# A nanobody against a halobacterial EthD domain

The surface that the nanobody covered on its target, an EthD domain-containing protein from Halobacteria, was mostly helical, rich in alanine and threonine, and bordered by strands and loops. Nothing was assayed, so all structures and effects on binding are model predictions.

Target sequence: MRELTVAFEKRDDLTTAELRDYYHETHAPLVSELPNLVGYEVTFPADPDQSPYDGVARLRFPDADAMSEAMATEVATEMQADATAFADTETMVQVVGETTDLLE

Starting nanobody (VHH): QVQLAESGGGLVQAGGSLRLSCAASGRTLLALVMGWFRQAPGKERDFVAGINVMVNIPYYADSVKGRFTITRDNYKNTLYLQMDSLKPEDTAVYYCKGVYVDPETRELPDVWGQGTLVTVSS

Predicted structure:
Amino acid sequence: MRELTVAFEKRDDLTTAELRDYYHETHAPLVSELPNLVGYEVTFPADPDQSPYDGVARLRFPDADAMSEAMATEVATEMQADATAFADTETMVQVVGETTDLLE
Amino acid sequence: QVQLAESGGGLVQAGGSLRLSCAASGRTLLALVMGWFRQAPGKERDFVAGINVMVNIPYYADSVKGRFTITRDNYKNTLYLQMDSLKPEDTAVYYCKGVYVDPETRELPDVWGQGTLVTVSS
Repeated sequence: MRELTVAFEKRDDLTTAELRDYYHETHAPLVSELPNLVGYEVTFPADPDQSPYDGVARLRFPDADAMSEAMATEVATEMQADATAFADTETMVQVVGETTDLLE
Repeated sequence: QVQLAESGGGLVQAGGSLRLSCAASGRTLLALVMGWFRQAPGKERDFVAGINVMVNIPYYADSVKGRFTITRDNYKNTLYLQMDSLKPEDTAVYYCKGVYVDPETRELPDVWGQGTLVTVSS
């Protein structure tokens, strides 16, 4: 499994509620259009005031070629552009790698 | 406005190599995708290689896989295309393209360079 994990801070001009509404209503449906996507999850902090990030998204693909194909699409471009509507793109961090399930 | 300037084109023998560069200048916009396209005489402009900037994932047209390598230098704001094992069929004008977003206006300008000629002789 190849995974893109992204941690983001919200824009300063949004509330936590506005971020979560936008993410669920607009951003997530757009990301869900990516080809080859086999998993898609977001974690919002239980206590936003004590968290360094306002959200962590995880996108999973069957393998590296499947992820590369998806990231070559116009949908991928649109979803990345859409991030500017809710996230501080200067402070976003991402990890691309292989996900290992460590529980038996 | 972002401006793109290609360089590194020229005449090369079949089997040879060239490295193209694309320097971005102008307004600071967030780059989303960068890539190379080519147009051979009498043909449409065709995709060659692209890179998703956020995740730094390259992708290639089948005709160039294994021979061409796209890379990006974040610090110099420069896109490269290393072209190895060149064939006469690779003869074309090569164009750099960037897809950007203006974080303040949310506009998504596409930006093209002026092109650089690559000629591969038999």

Numbering is sequential along each chain and follows no antibody scheme. At the start, the binder's CDR1 lay against target T77, Q80, A81 and T89. CDR2 reached from target M67, S68, M71 and A72 to Q80 and the strand residues L4, Q94 and V96, while CDR3 met A81 and A85. Each step applied several swaps to the reference, the best design up to that point, and was compared with it.

## The binder's loops on the helical face

Step 1 evaluated L32Q+Y59L+R106Y, which was predicted to bind much more loosely than the starting design. Binder L32 had rested on target T77, Q80 and A81, Y59 on A72, and R106 on A85. The variant could not be placed reliably, so its contacts were unknown and no one swap could be blamed.

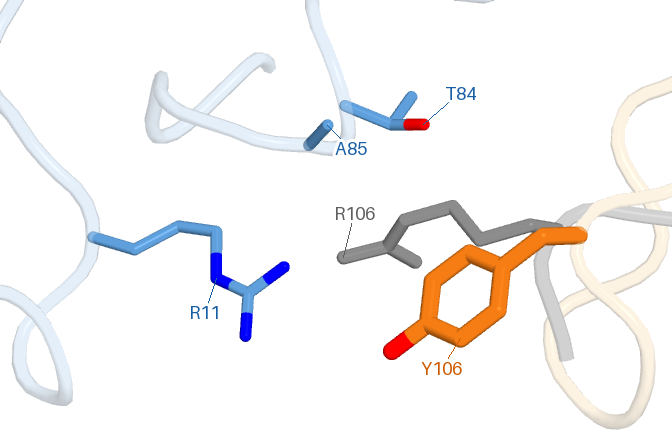
R106Y, laid onto the earlier design's pose near target R11, T84 and A85, with the old side chain gray, the new one orange and target residues blue. Here and below, any dashes link polar atoms that lie close in one sampled model; the discussion ignores those that don't recur across predictions.

With L32R+I57L+R106Y in step 2, the modelled binder held the target far less firmly. Its position was again uncertain. Arginine put a charge where binder L32 had covered an uncharged patch, and leucine altered the branching of I57, which had lain against target M67 and S68. The bulky Y106, common to both steps, was another possible cause.

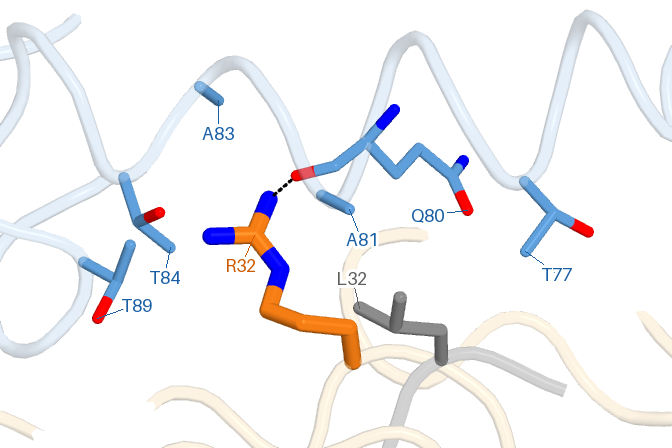
L32R beside target T77, Q80, A81 and T84.

The N52L+I57R variant of step 3 was predicted to bind less strongly. Binder N52 had hydrogen-bonded to the target's M71 backbone and to Q80, which a leucine side chain cannot do, and arginine brought a charge to the contact with M67. Either might explain why no dependable complex emerged.

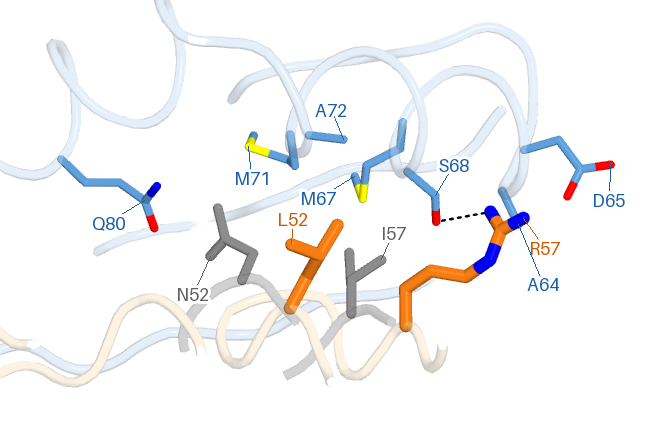
N52L+I57R among target M67, S68, M71 and Q80.

## CDR3 and CDR1 around target T77 and T84

When R106T+P109V was applied in step 4, predicted binding went up, and the variant became the reference. Binder R106 had touched target A85 but sat close to R11, another positive charge. The short, neutral threonine only grazed A81, T84 and A85, so relief of repulsion was a plausible reason for the gain. Position 109 made no lasting contact before or after, though an indirect contribution could not be excluded.

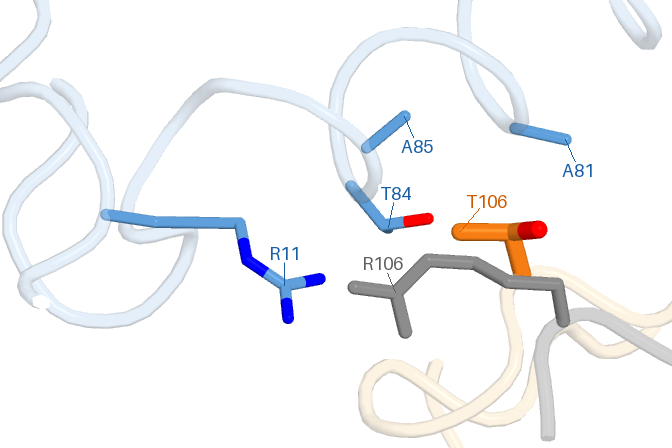
R106T near target R11, A81, T84 and A85.

Step 5 evaluated V33K+P103V, a tighter binder by prediction, and both swaps were carried forward. Binder V33 had simply leaned on target T77. Lysine kept that contact and added a hydrogen bond to T77 and a salt bridge with E74. V103 settled against target T84, which proline had only brushed, while binder M54 lost contact with Q94. Either the new polar bonds or the closer fit could have helped.

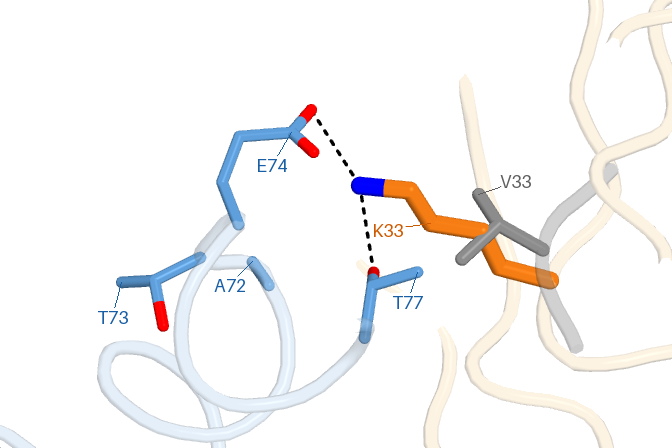
V33K beside target A72, T73, E74 and T77.

With P58T+V99I+D102N in step 6, the binder was expected to hold the target more firmly, and it became the reference. The swapped residues did little directly: T58 stayed clear of the target, I99 skimmed T77 as valine had, and N102 came lightly against T84.

The larger change was at binder K33, which gave up its E74 salt bridge and close fit against T77 and hydrogen-bonded to the backbone of target M71, A72 and T73. Binder N52 also eased away from M71 while keeping its bond there. Backbone carbonyls at a helix end are good partners for lysine, so this rearrangement may have produced the gain, but it could not be traced to one swap.

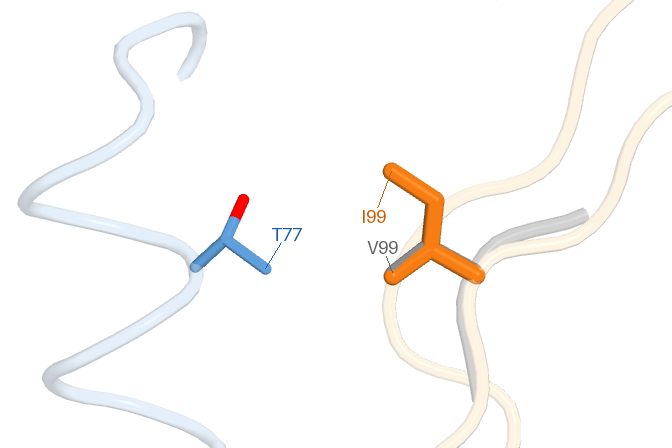
V99I next to target T77.

## The nonpolar patch and the helix contacts

The V55M+L108T variant of step 7 was predicted to bind much less strongly. Binder V55 had fitted against target L4, M67 and M71, whereas the longer methionine traded M67 for Q80. Threonine barely reached A81, where L108 had covered both T77 and A81. Despite some new contacts elsewhere, binder N52 and Y59 lost their bonds to the backbone of M71 and S68, respectively, suggesting that CDR2 had shifted.

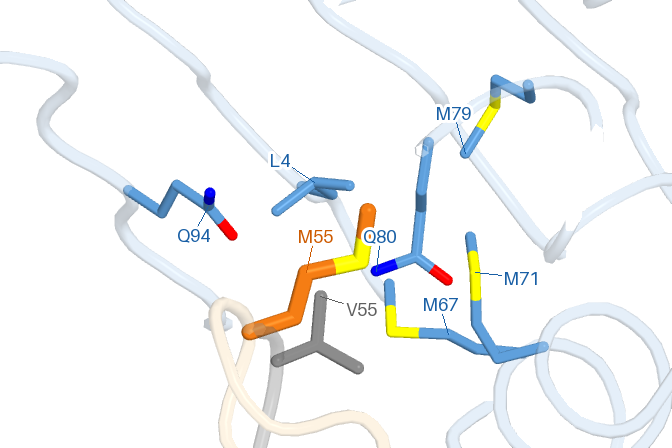
V55M among target L4, M67, M71 and Q80.

When K33R+V109G was applied in step 8, computed binding stayed about flat, and the reference was kept. Arginine preserved the bonds to target T77 and the M71 backbone and lay closer against T77, but lost the bonds to A72 and T73. Position 109 remained off the interface, and binder T106 exchanged its snug contact with T84 and A85 for a hydrogen bond to T84. Either long, positive donor appeared workable at position 33.

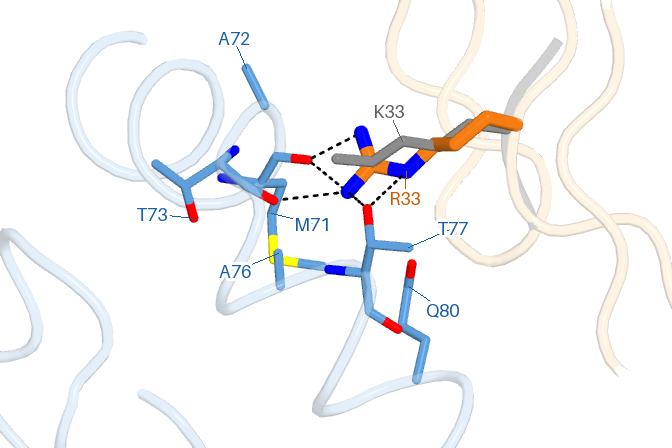
R33 replacing K33 beside target M71, A72, T73 and T77.

Step 9 evaluated V101A+V103P, predicted to be about as tight a binder as the reference, which stayed in place. Alanine retained target A81 but lost T84, and the restored proline only brushed R11 and T84. These valine contacts therefore seemed dispensable, which hinted that K33 had been the more useful swap in step 5.

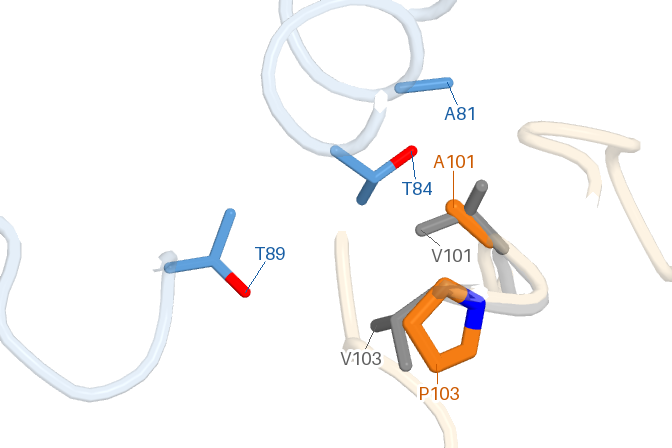
V101A+V103P near target A81, T84 and T89.

With L30I+V55E+L108F in step 10, the binder was predicted to hold the target far less firmly. The model found no convincing arrangement for the pair. Glutamate would have put a charge against the nonpolar target residues L4, M67 and M71, a likely penalty. However, the binder's contacts with T89 (from L30) and with T77 and A81 (from L108) could also have suffered.

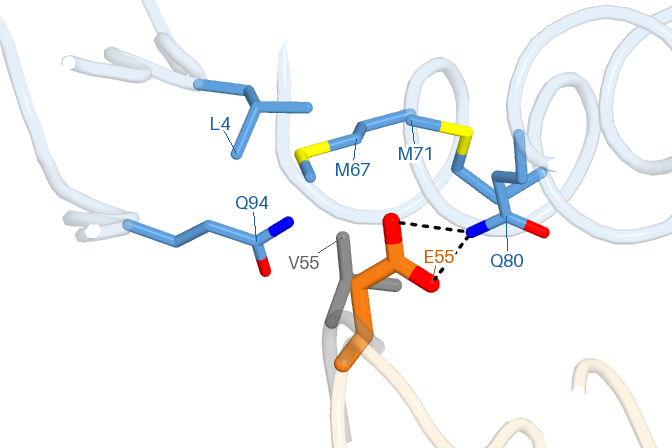
V55E facing target L4, M67 and M71.

The L30F+I57T+T106S variant of step 11 was expected to bind much less strongly. F30 still lay on target T89. S106 hydrogen-bonded to T84 in place of threonine's contact with T84 and A85, and binder V103 lost T84 while V55 gained V96. Binder I57 had covered target M67, S68 and M71, but threonine only grazed M67 and S68. That loss of nonpolar cover was a plausible cause, though it was not tested alone.

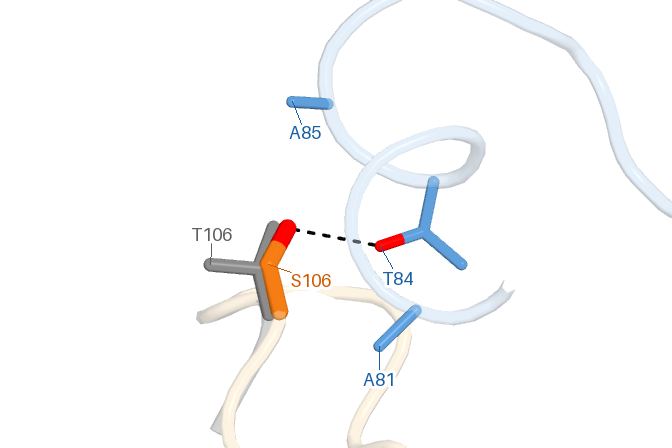
T106S beside target A81, T84 and A85.

## The target backbone from S68 to T73 and its surroundings

When L32T+K33V+Y59F was applied in step 12, predicted binding fell sharply. Valine could make none of binder K33's hydrogen bonds. Phenylalanine still touched target A72 but lost Y59's bonds to the S68 and A72 backbone, consistent with its missing hydroxyl. T32 made only faint contact where leucine had covered Q80 and A81, and binder T106 slipped off T84. Polar and nonpolar contacts thus weakened together.

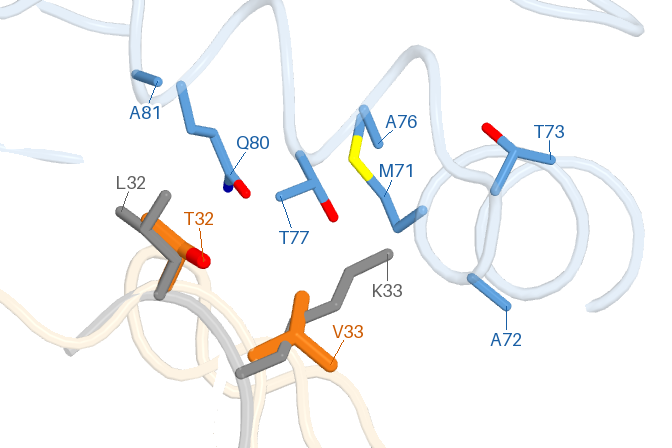
L32T+K33V near target M71, A72, T73, T77, Q80 and A81.

Step 13 evaluated N52D+Y59D, which was computed to be a far looser binder. D52 kept the bond to target Q80 but lost the one to the M71 backbone, as expected if that bond needed asparagine's donor group. D59 scarcely reached A72. Binder K33 also lost its bonds to A72 and T73, and V55 left M71. Negative side chains appeared poorly suited to this run of backbone carbonyls.

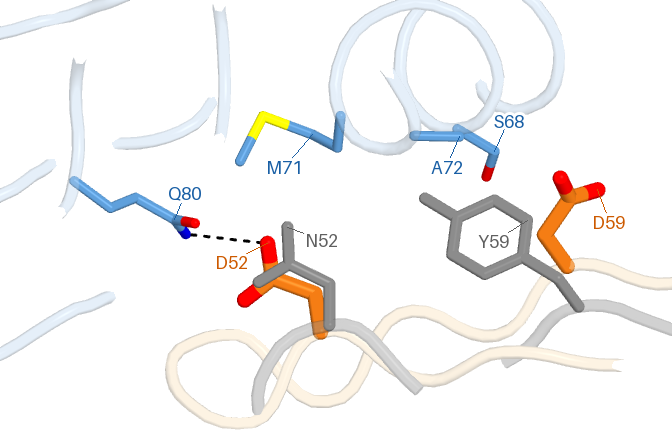
N52D+Y59D beside target S68, M71, A72 and Q80.

With N52R+V103L in step 14, the modelled binder held the target much less firmly. It had no trustworthy placement. Arginine can donate hydrogen bonds, but was probably too long for the site where binder N52 bridged target M71 and Q80. The effect of enlarging V103 beside target T84 could not be separated.

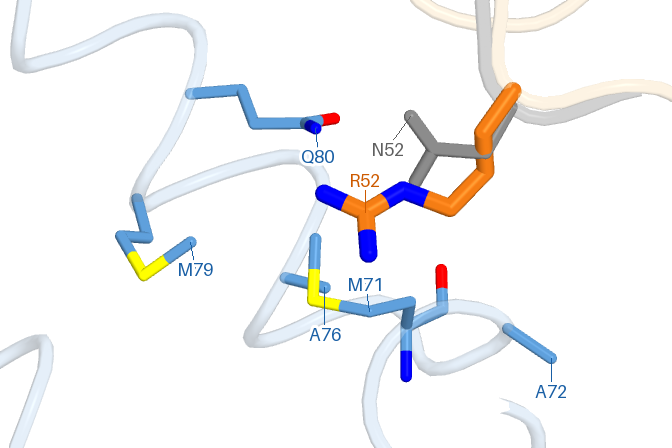
N52R, laid onto the earlier design's pose, near target M71, A76, M79 and Q80.

The Y59N+I99F variant of step 15 was predicted to bind far less strongly. Asparagine, although polar, lost the tyrosine's backbone bonds and hardly met target A72, suggesting that reach mattered too. F99 pressed more closely on target T77 than isoleucine had, but binder L108 lost T77, V101 lost T84, and K33 lost its bond to M71. The new ring may have crowded its neighbours.

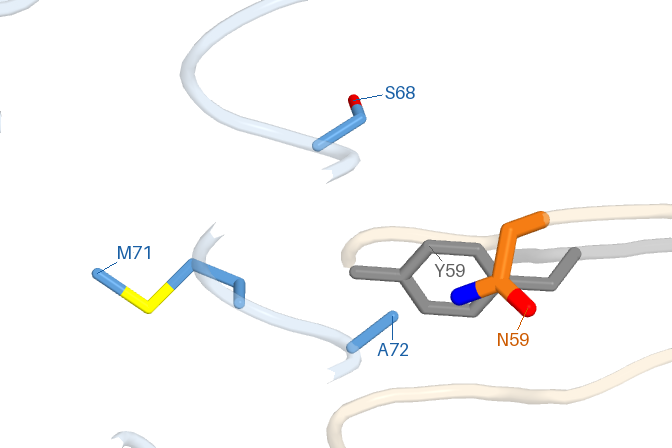
Y59N near target S68, M71 and A72.

When K33P+M54I+I99V was applied in step 16, expected binding dropped steeply. The resulting complex was too uncertain to interpret. Proline removed the donor with which binder K33 had held target M71, A72, T73 and T77, and may have distorted CDR1. Isoleucine also reshaped binder M54's contact with Q80, while V99 merely restored the starting residue.

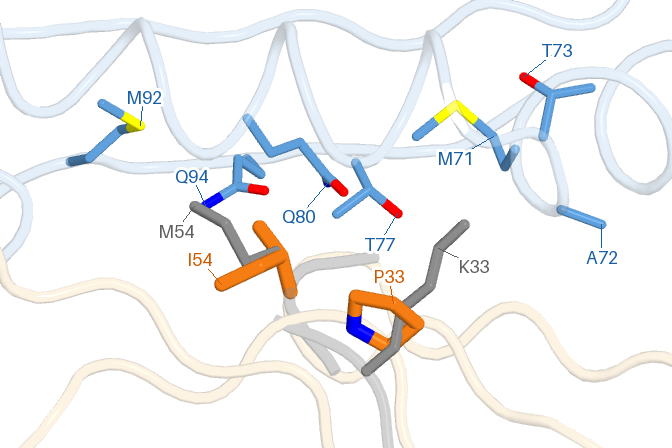
K33P+M54I near target M71, A72, T73, T77, Q80 and Q94.

Step 17 evaluated N52Y+T106L, a much looser binder in the prediction. No clear binding mode was found. A tyrosine ring probably could not fit where binder N52 had bonded to target M71 and Q80, and leucine added bulk where T106 had sat against T84 and A85.

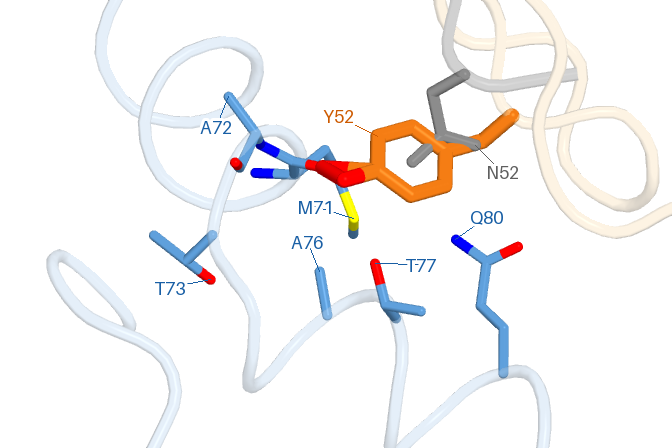
N52Y among target M71, A72, A76 and Q80.

With Y59P+I99S in step 18, the binder was computed to hold the target far less firmly. Proline touched target A72 but lost S68 and the tyrosine's hydrogen bonds. S99 stayed at the fringe of T77. Binder K33 lost its bonds to M71 and T73 and T106 left T84, which a new contact between L108 and target E78 apparently did not offset. As in steps 13 and 15, replacing Y59 coincided with a weaker K33 network.

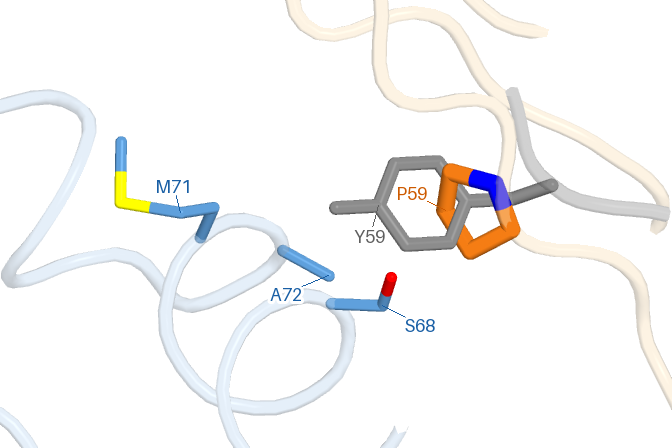
Y59P beside target S68, M71 and A72.

The N52Y+V55A+L108F variant of step 19 was predicted to bind much less strongly. It could not be positioned with confidence. Besides replacing the bridging binder N52, it shrank the side chain facing target L4, M67 and M71 and put a ring against T77 and A81. Any of these could have spoiled the fit.

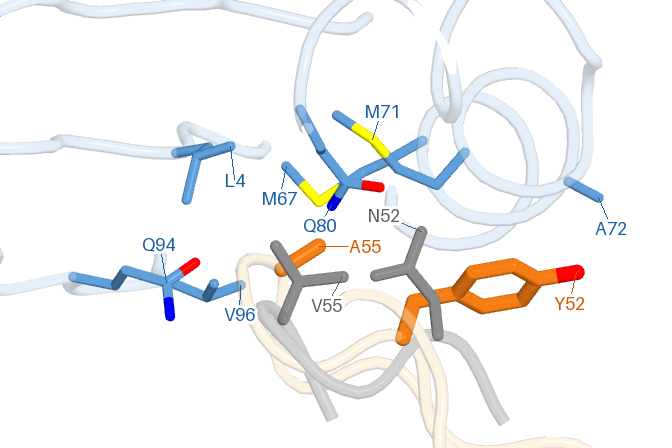
N52Y+V55A near target L4, M67, M71 and Q80.

## The whole interface

The best design was the reference from step 6, carrying V33K+P58T+V99I+D102N+P103V+R106T+P109V. It was predicted to bind far better than the starting nanobody, through a confidently modelled interface.

Final sequence: QVQLAESGGGLVQAGGSLRLSCAASGRTLLALKMGWFRQAPGKERDFVAGINVMVNITYYADSVKGRFTITRDNYKNTLYLQMDSLKPEDTAVYYCKGIYVNVETTELVDVWGQGTLVTVSS

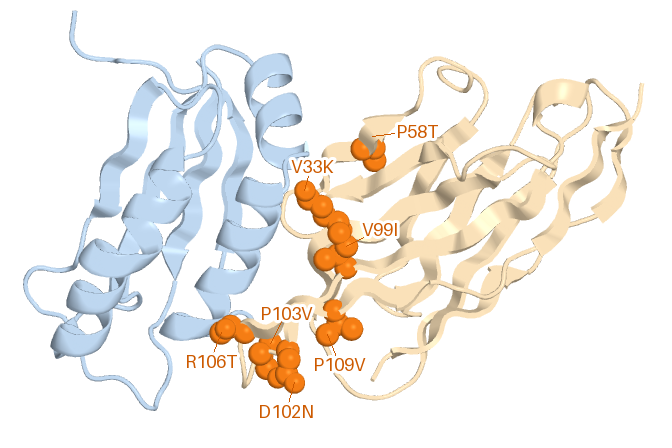
The final complex, with the target pale blue, the binder pale orange and the side chains that differ from the start as orange spheres.

Because swaps always came in groups, the preferences at single positions remain inferences. The predictions favored hydrogen-bond donors directed at the target backbone from S68 to T73. On the binder, these were lysine or arginine at 33, also bonding to target T77; asparagine at 52, bridging M71 and Q80; and tyrosine at 59, reaching S68 and A72. Every variant that replaced N52 or Y59 fared worse.

Around these, the predictions favored medium-sized nonpolar side chains: binder V55 and I57 over the target's L4, M67 and M71 patch, L32 and L108 along T77, Q80 and A81, M54 at Q80, and L30 at T89. A small, neutral threonine suited binder position 106, near target R11, while positions 101, 103 and 109 tolerated the smaller residues tried.

The predictions argued against charge on the nonpolar patch, positive charge beside target R11, acidic residues facing the backbone carbonyls, bulky residues at binder positions 52 and 106, and the loss of a donor at 33, 52 or 59.